Scientist: The target is cytochrome c oxidase assembly factor 5 from Galdieria: MGKSCKGLFDELVRCLSNSDCVKNHPDRKTALKDCAKSNGSDVSDYCKGVRDSYYKCRRAAFDMRKRISGVPGY

The starting design is an 80-residue minibinder: SDFESLSPEQKRAEVREALEEAVRLLKEDTAAARLHLYFMVKALGLPFAKAAKKYVNNPSPENKKILIEILENIIKDFQQ

This is the structural model for those sequences.
Amino acid sequence: MGKSCKGLFDELVRCLSNSDCVKNHPDRKTALKDCAKSNGSDVSDYCKGVRDSYYKCRRAAFDMRKRISGVPGY
Amino acid sequence: SDFESLSPEQKRAEVREALEEAVRLLKEDTAAARLHLYFMVKALGLPFAKAAKKYVNNPSPENKKILIEILENIIKDFQQ
């Protein structure tokens, strides 16, 4: 039973939601996305580590350059 | 254990999971959906990137509906 990108995503949501960045963010609908970009002290070093691990996980899984054919509008 | 060593089959499963999670979050949790899609667009360069970027920048009900339809069609292709 190996680790998955979904598990890292869930932990990223949890740690960002507890961050000062999200708590003080003026727009709750964009707070998680905007605070994922933070390199400041308003997001913990632990949470930055989870973020970096999550990014690496998604990038590793999509490292193969395959196109999904037949999808309109993109 | 290291994501760099994933087999092609494991990579395909992770792609399917990411697409299915996007649909679920779009229906259930807009803030988490924007975070998830932001990383998918940024990291992945997926063929639906235009529709995903539009939703992330402007999460209107119409943009959500369009994106869900695109994702569900892609997921259908991954079922076999």
């Amino acid at each position: 039973m190996g680790k998955s990108c979904k598990g890292l995503f869930d932990e990223l949501v949890r740690c960002l939601s507890n961050s000062d960045c999200v708590k003080n963010h003026p727009d709750r609908k964009t707070a998680l996305k905007d605070c994922a970009k933070s390199n400041g002290s308003d997001v913990s070093d632990y949470c930055k580590g989870v973020r970096d691990s999550y990014y690496k996980c998604r990038r590793a899984a999509f490292d193969m350059r395959k196109r999904i054919s037949g999808v309109p509008g993109y | 254990s290291d994501f760099e060593s994933l087999s092609p089959e494991q990579k395909r499963a992770e792609v399917r999971e990411a697409l299915e999670e996007a649909v679920r979050l779009l229906k259930e949790d807009t803030a988490a959906a924007r975070l998830h899609l932001y990383f998918m667009v940024k990291a992945l360069g997926l063929p639906f990137a235009k529709a995903a970027k539009k939703y992330v920048n402007n999460p209107s009900p119409e943009n959500k509906k369009i994106l869900i339809e695109i994702l569900e069609n892609i997921i259908k292709d991954f079922q076999q």

Where do they meet?

Colleague: The binder's helix 2 lies against the target's helices, with binder Leu35 near target Phe9, Leu12, Leu16 and Leu32, and binder Phe39 near target Tyr54 and Tyr55. Target lysines and arginines border this hydrophobic surface. Every structure and outcome here is computed rather than measured.

Scientist: Give a verdict on the first round, K11I+F39E: tighter, looser, or the same binding?

Colleague: Far looser in the prediction, so the start remains our working design. No reliable pose emerges. Binder Phe39 had nestled among target Leu12, Ala36, Tyr54 and Tyr55, where burying a charge is probably costly, though neither change is isolated.

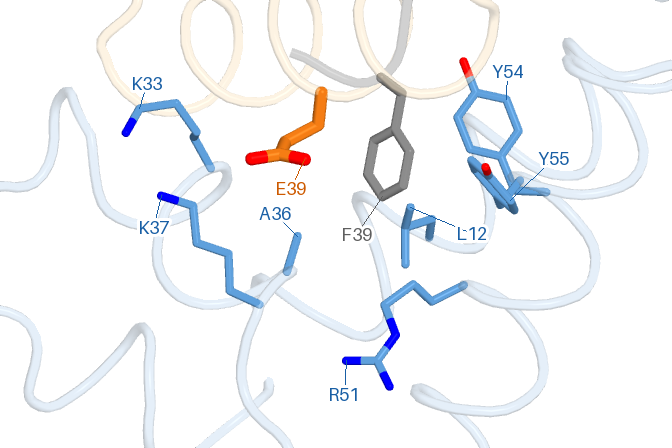
F39E laid onto the earlier pose near target Leu12, Tyr54 and Tyr55, with the old side chain gray, the new orange and target residues blue. Here and below, any dashes link polar atoms that lie close in one sampled model; the text follows the consensus of the predictions, so the two can differ.

Scientist: What happens to binding with A32I+P47G?

Colleague: It is predicted to improve, and both changes stay. Where alanine hardly reached the target, binder Ile32 rests against target Phe9 and Val13, plausibly covering more hydrophobic surface. Binder Gly47 loses proline's contact with target Ile68. Either change could contribute.

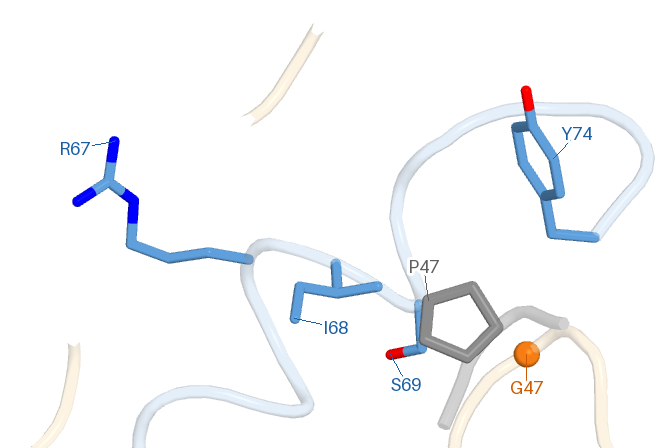
P47G near target Ile68 and Tyr74.

Scientist: Does A43I+P59Y weaken binding?

Colleague: Yes, as modelled, so neither is adopted. Binder Ile43 reaches target Phe62 but loses alanine's backbone hydrogen bond to target Arg59. Binder Tyr59, in a previously unengaged loop, meets target Thr30 and Lys33, and the pose moves.

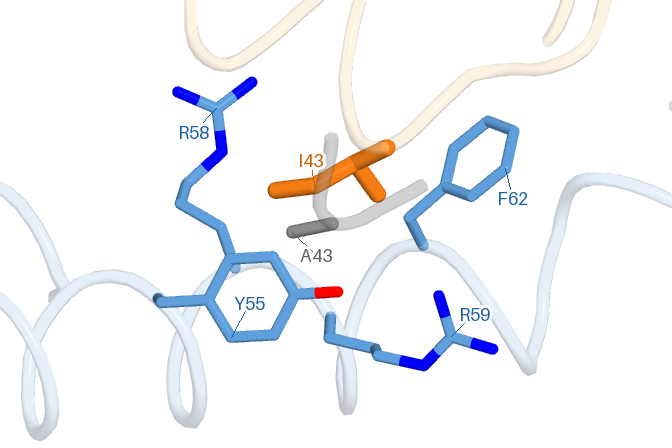
A43I among target Tyr55, Arg58, Arg59 and Phe62.

Scientist: Any binding benefit from R12E+T30V+I74V?

Colleague: Yes, a predicted benefit, and all three carry forward. In helix 1, binder Glu12 still touches target Met64 but removes a positive charge beside target Arg67, probably easing repulsion. Binder Val30 and Val74 turn glancing contacts into closer ones with target Lys29 and Ile68, respectively. The credit can't be divided.

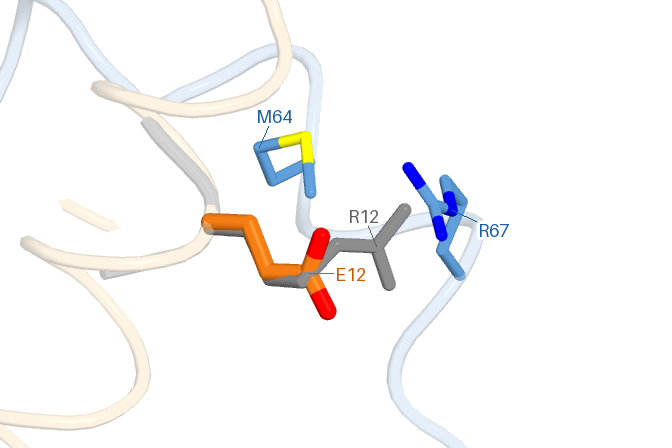
R12E beside target Met64 and Arg67.

Scientist: Does K11D+A18Q reduce binding?

Colleague: Yes, predicted binding falls sharply, so the working design stands. Binder Lys11 had a salt bridge to target Asp63, which aspartate cannot replace. Binder Gln18 gains contact with target Arg58 and Phe62, but the binder shifts and its Glu17 loses a bridge to target Arg58.

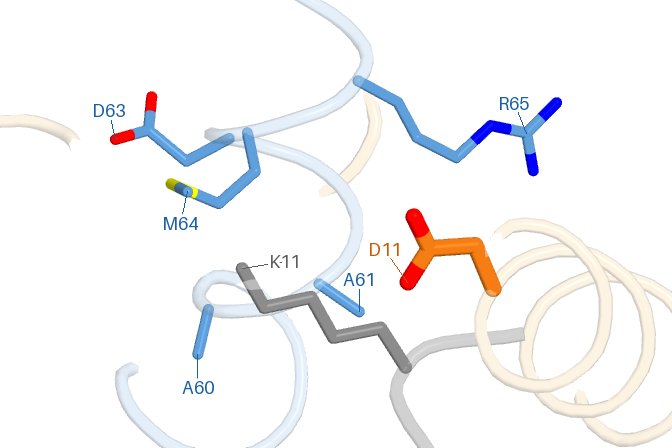
K11D near target Ala61, Asp63 and Met64.

Scientist: Your verdict on A43M: tighter, looser, or the same?

Colleague: Looser, by prediction, so alanine stays. Binder Met43 touches target Arg58 and Arg59 but gives up the backbone hydrogen bond to the latter and contact with target Tyr55. The longer side chain may keep helix 2 from seating closely.

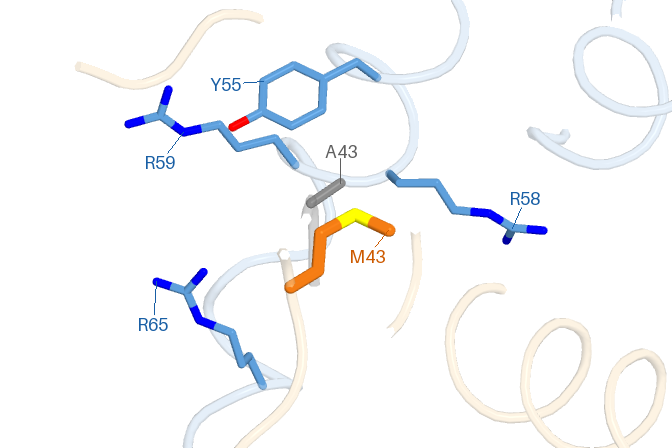
A43M beside target Tyr55, Arg58 and Arg59.

Scientist: What happens when the binder carries E14R+Y38F+K50E?

Colleague: Predicted binding deteriorates greatly, and the set is dropped. Reversing binder Glu14's charge removes its salt bridge to target Arg58, a plausible cause despite new contacts with target Cys5 and Cys57. Binder Phe38 keeps tyrosine's contacts, and binder position 50 is scarcely engaged either way.

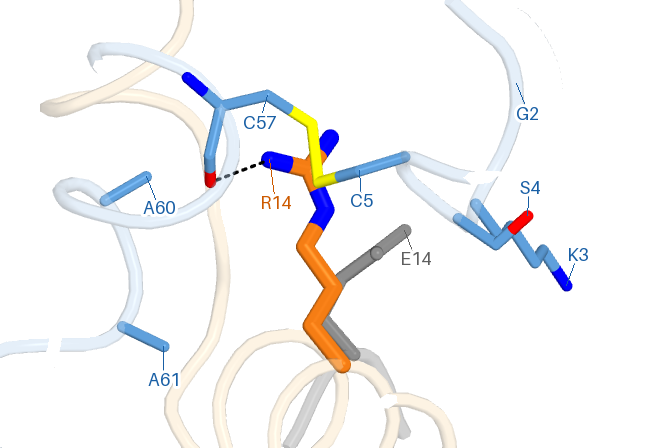
E14R near target Cys5 and Cys57.

Scientist: Does A43V+F48Y+K50M weaken binding?

Colleague: No, predicted binding looks about the same, and the working design is unchanged. Binder Val43 loses the backbone hydrogen bond but adds contact with target Phe62, perhaps an even trade. In the binder's helix 3, Tyr48 only grazes the target and Met50 finds no lasting partner.

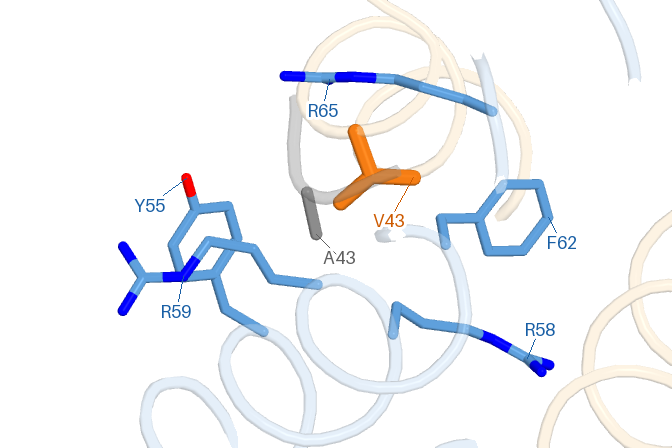
A43V among target Tyr55, Arg59 and Phe62.

Scientist: Any benefit from P59Y alone?

Colleague: Yes, a large predicted benefit, and it is kept. Neither proline nor tyrosine at this loop position steadily touches the target, so direct contacts don't explain it. The binder repositions, and its Asp2 gains a salt bridge to target Arg59 and contact with target Phe62. This casts suspicion on A43I in the earlier pairing, although the background differed.

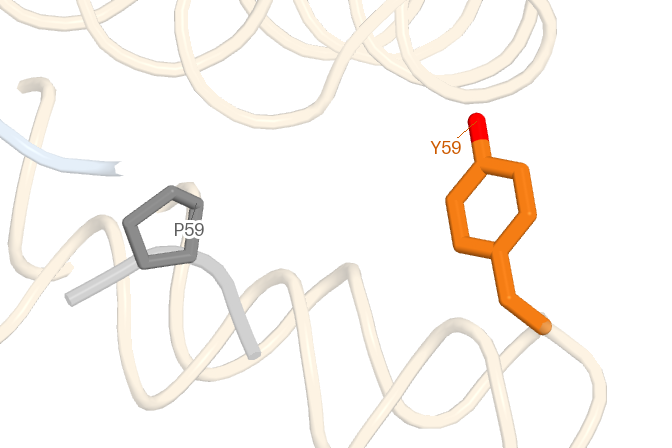
P59Y, with the old binder laid onto the new pose and no target residue close enough to draw.

Scientist: Does R34E reduce binding?

Colleague: Yes, severely in the prediction, so arginine stays. Binder Arg34, in helix 2, hydrogen-bonded to the backbone of target Lys29 and lay against target Thr30. Glutamate bridges to target Lys33 but loses both those contacts, and the pose shifts. A complementary charge apparently cannot replace a hydrogen-bond donor here.

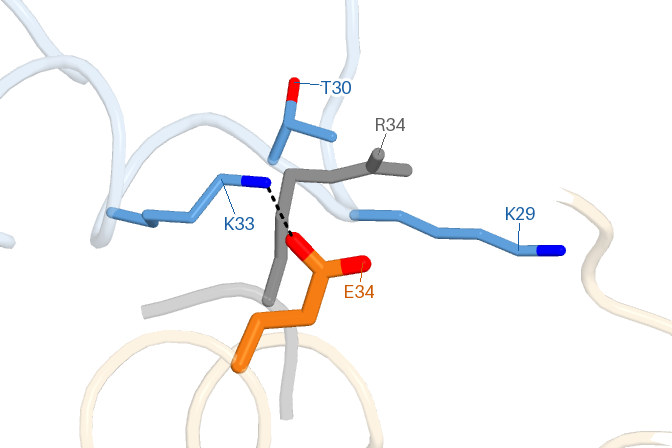
R34E beside target Lys29, Thr30 and Lys33.

Scientist: And R24E+R34Q: tighter, looser, or the same?

Colleague: About the same, as computed, and neither is adopted. Binder position 24 stays out of contact. Binder Gln34 preserves arginine's contacts, including the bond to target Lys29's backbone. Its amide can donate a hydrogen bond, suggesting that this matters more than positive charge.

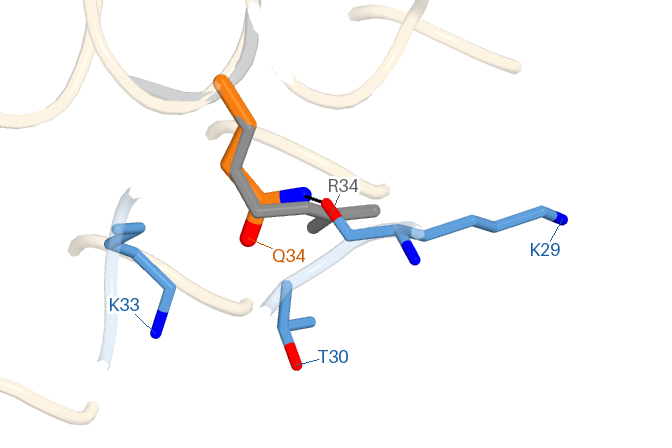
R34Q beside target Lys29, Thr30 and Lys33.

Scientist: What happens to binding with A43Y?

Colleague: It is expected to deteriorate greatly, so alanine remains. Binder Tyr43 loses the backbone bond to target Arg59 and merely brushes target Tyr55 and Phe62. The ring probably doesn't fit: the binder moves, and its Asp2 also parts from target Arg59.

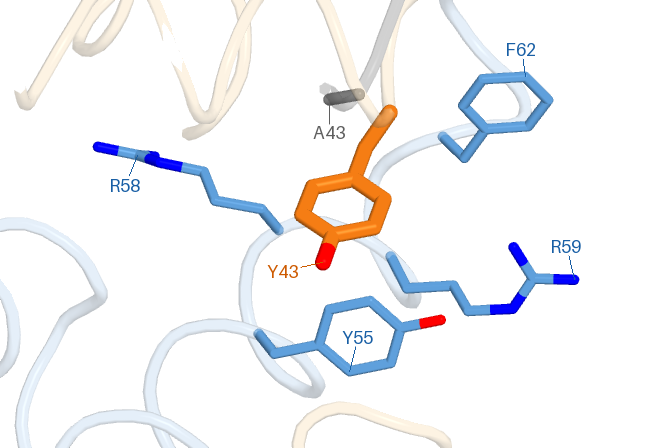
A43Y near target Tyr55, Arg59 and Phe62.

Scientist: Does E17Q+F39W+L44M weaken binding?

Colleague: Yes, the predicted loss is large, and none is kept. Binder Trp39 loses phenylalanine's contact with target Leu12, while binder Met44 leaves target Phe62 for Arg58. Binder Gln17 gains a hydrogen bond to that arginine, but the pose shifts. Poorer hydrophobic fit is plausible, though no change is isolated.

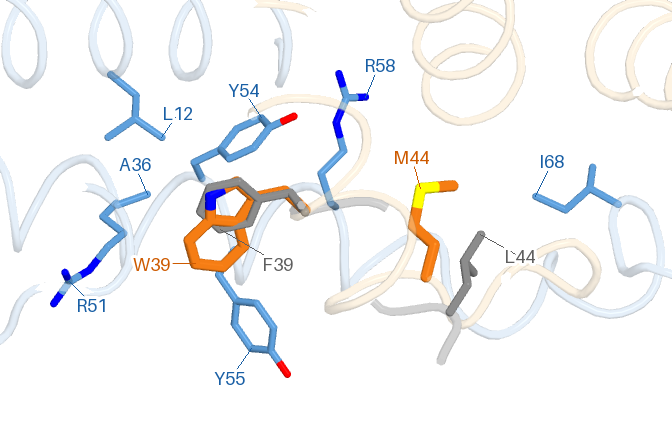
F39W+L44M with target Leu12, Tyr54, Tyr55 and Arg58.

Scientist: Any benefit from F3G+L44Y?

Colleague: None. It's a predicted liability and is discarded. Binder Tyr44 touches target Phe62 as leucine did, and binder position 3 remains marginal. However, binder Asp2 loses target Arg59 and Phe62, perhaps because the neighbouring glycine loosens that loop.

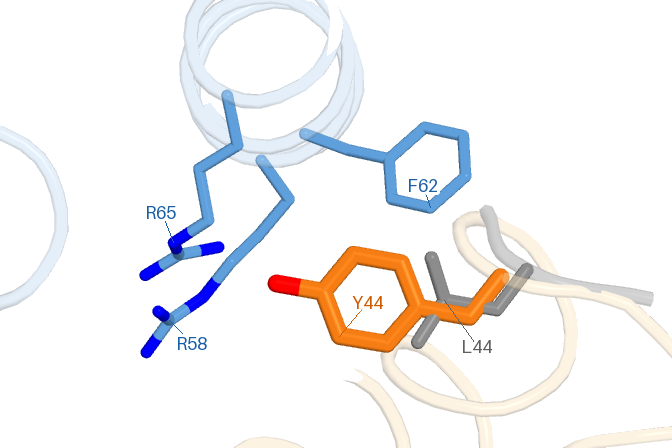
L44Y near target Arg58, Phe62 and Arg65.

Scientist: Does H36M+N73D reduce binding?

Colleague: Yes, greatly in the model, so both are dropped. Binder Met36 retains histidine's contact with target Phe9, while binder Asp73, in helix 4, loses asparagine's hydrogen bond to target Lys33. That bond also vanishes harmlessly in the R24E+R34Q round, so the contacts don't fully explain this.

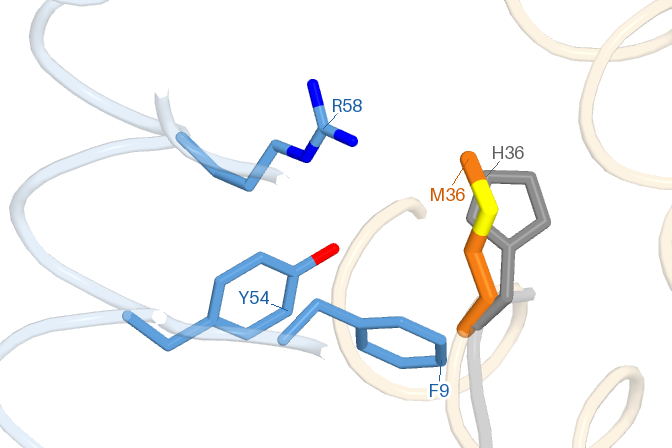
H36M near target Phe9, Tyr54 and Arg58.

Scientist: Your verdict on Q10H+M40Q: tighter, looser, or the same?

Colleague: Far looser, by prediction, and the working design stands. Binder Gln10 hydrogen-bonded to target Ser69, and binder Met40 lay against target Arg58. Neither replacement holds a steady contact, and the pose moves. Either loss could matter.

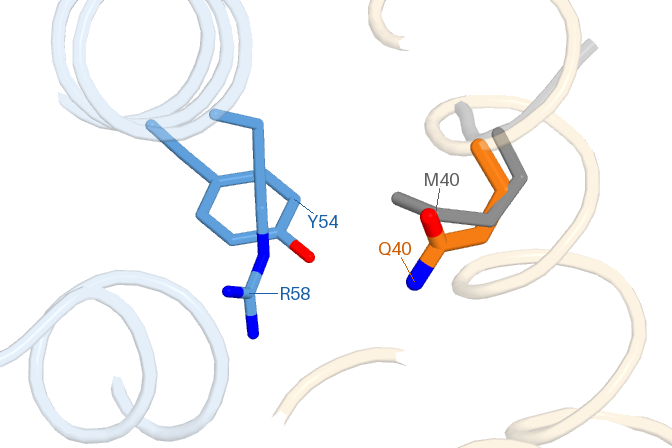
M40Q near target Tyr54 and Arg58.

Scientist: What happens with N73W?

Colleague: Predicted binding deteriorates sharply, so asparagine stays. Binder Trp73 trades the hydrogen bond to target Lys33 for contact with target Val71 and Pro72. The bulky ring may favor a different pose, one in which binder Asp2 loses its bridge to target Arg59.

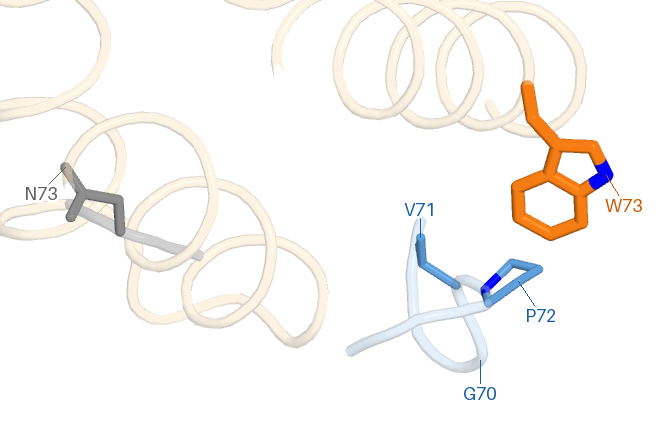
N73W near target Gly70, Val71 and Pro72, with the old binder laid onto the new pose.

Scientist: Does D2V+L35D weaken binding?

Colleague: Yes, drastically in the prediction, and neither is kept. No dependable pose remains. Valine cannot make binder Asp2's salt bridges to target Arg59 and Lys66, and binder Asp35 would put a charge against target Phe9, Leu12, Leu16 and Leu32. Both could hurt.

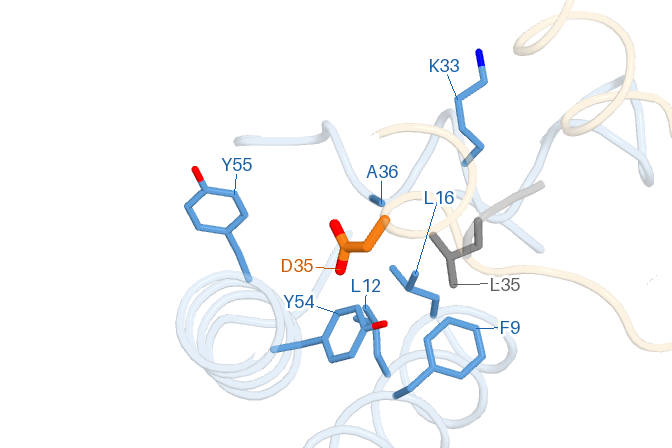
L35D laid onto the earlier pose near target Phe9, Leu12 and Leu16.

Scientist: Which design comes out best?

Colleague: The one carrying R12E+T30V+A32I+P47G+P59Y+I74V, predicted to bind far better than the start, with a confidently modelled interface: SDFESLSPEQKEAEVREALEEAVRLLKEDVAIARLHLYFMVKALGLGFAKAAKKYVNNYSPENKKILIEILENVIKDFQQ

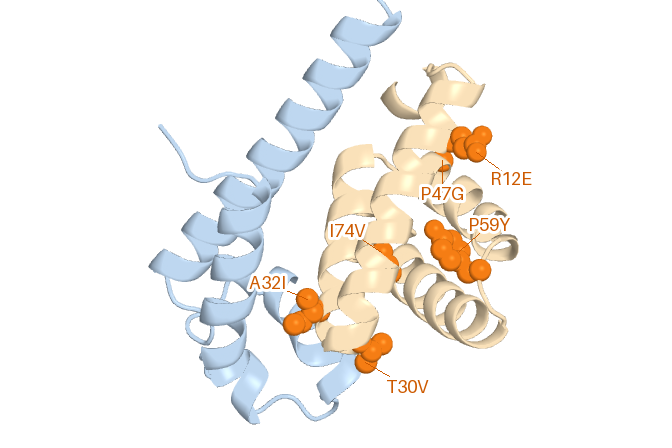
The whole final complex, with the target pale blue, the binder pale orange and side chains that differ from the start as orange spheres.

Scientist: So what does this target want from a binder?

Colleague: The predictions favor a hydrophobic face on helix 2: binder Ile32 and Leu35 around target Phe9, binder Phe39 against target Leu12, Tyr54 and Tyr55, and binder Met40 and Leu44 against target Arg58 and Phe62, respectively. Most of that evidence comes from combined changes. Single changes point to a small residue at binder position 43, a hydrogen-bond donor at 34 and, for unclear reasons, tyrosine at 59.

Around that face, they favor acidic and polar partners: binder Asp2 for target Arg59 and Lys66, binder Glu14 for target Arg65, binder Asp77 for target Lys33 and Lys37, and binder Gln10 for target Ser69. They argue against charges at binder positions 35 and 39, bulk at 43 or 73, and an acid at 34, even with a target lysine within reach.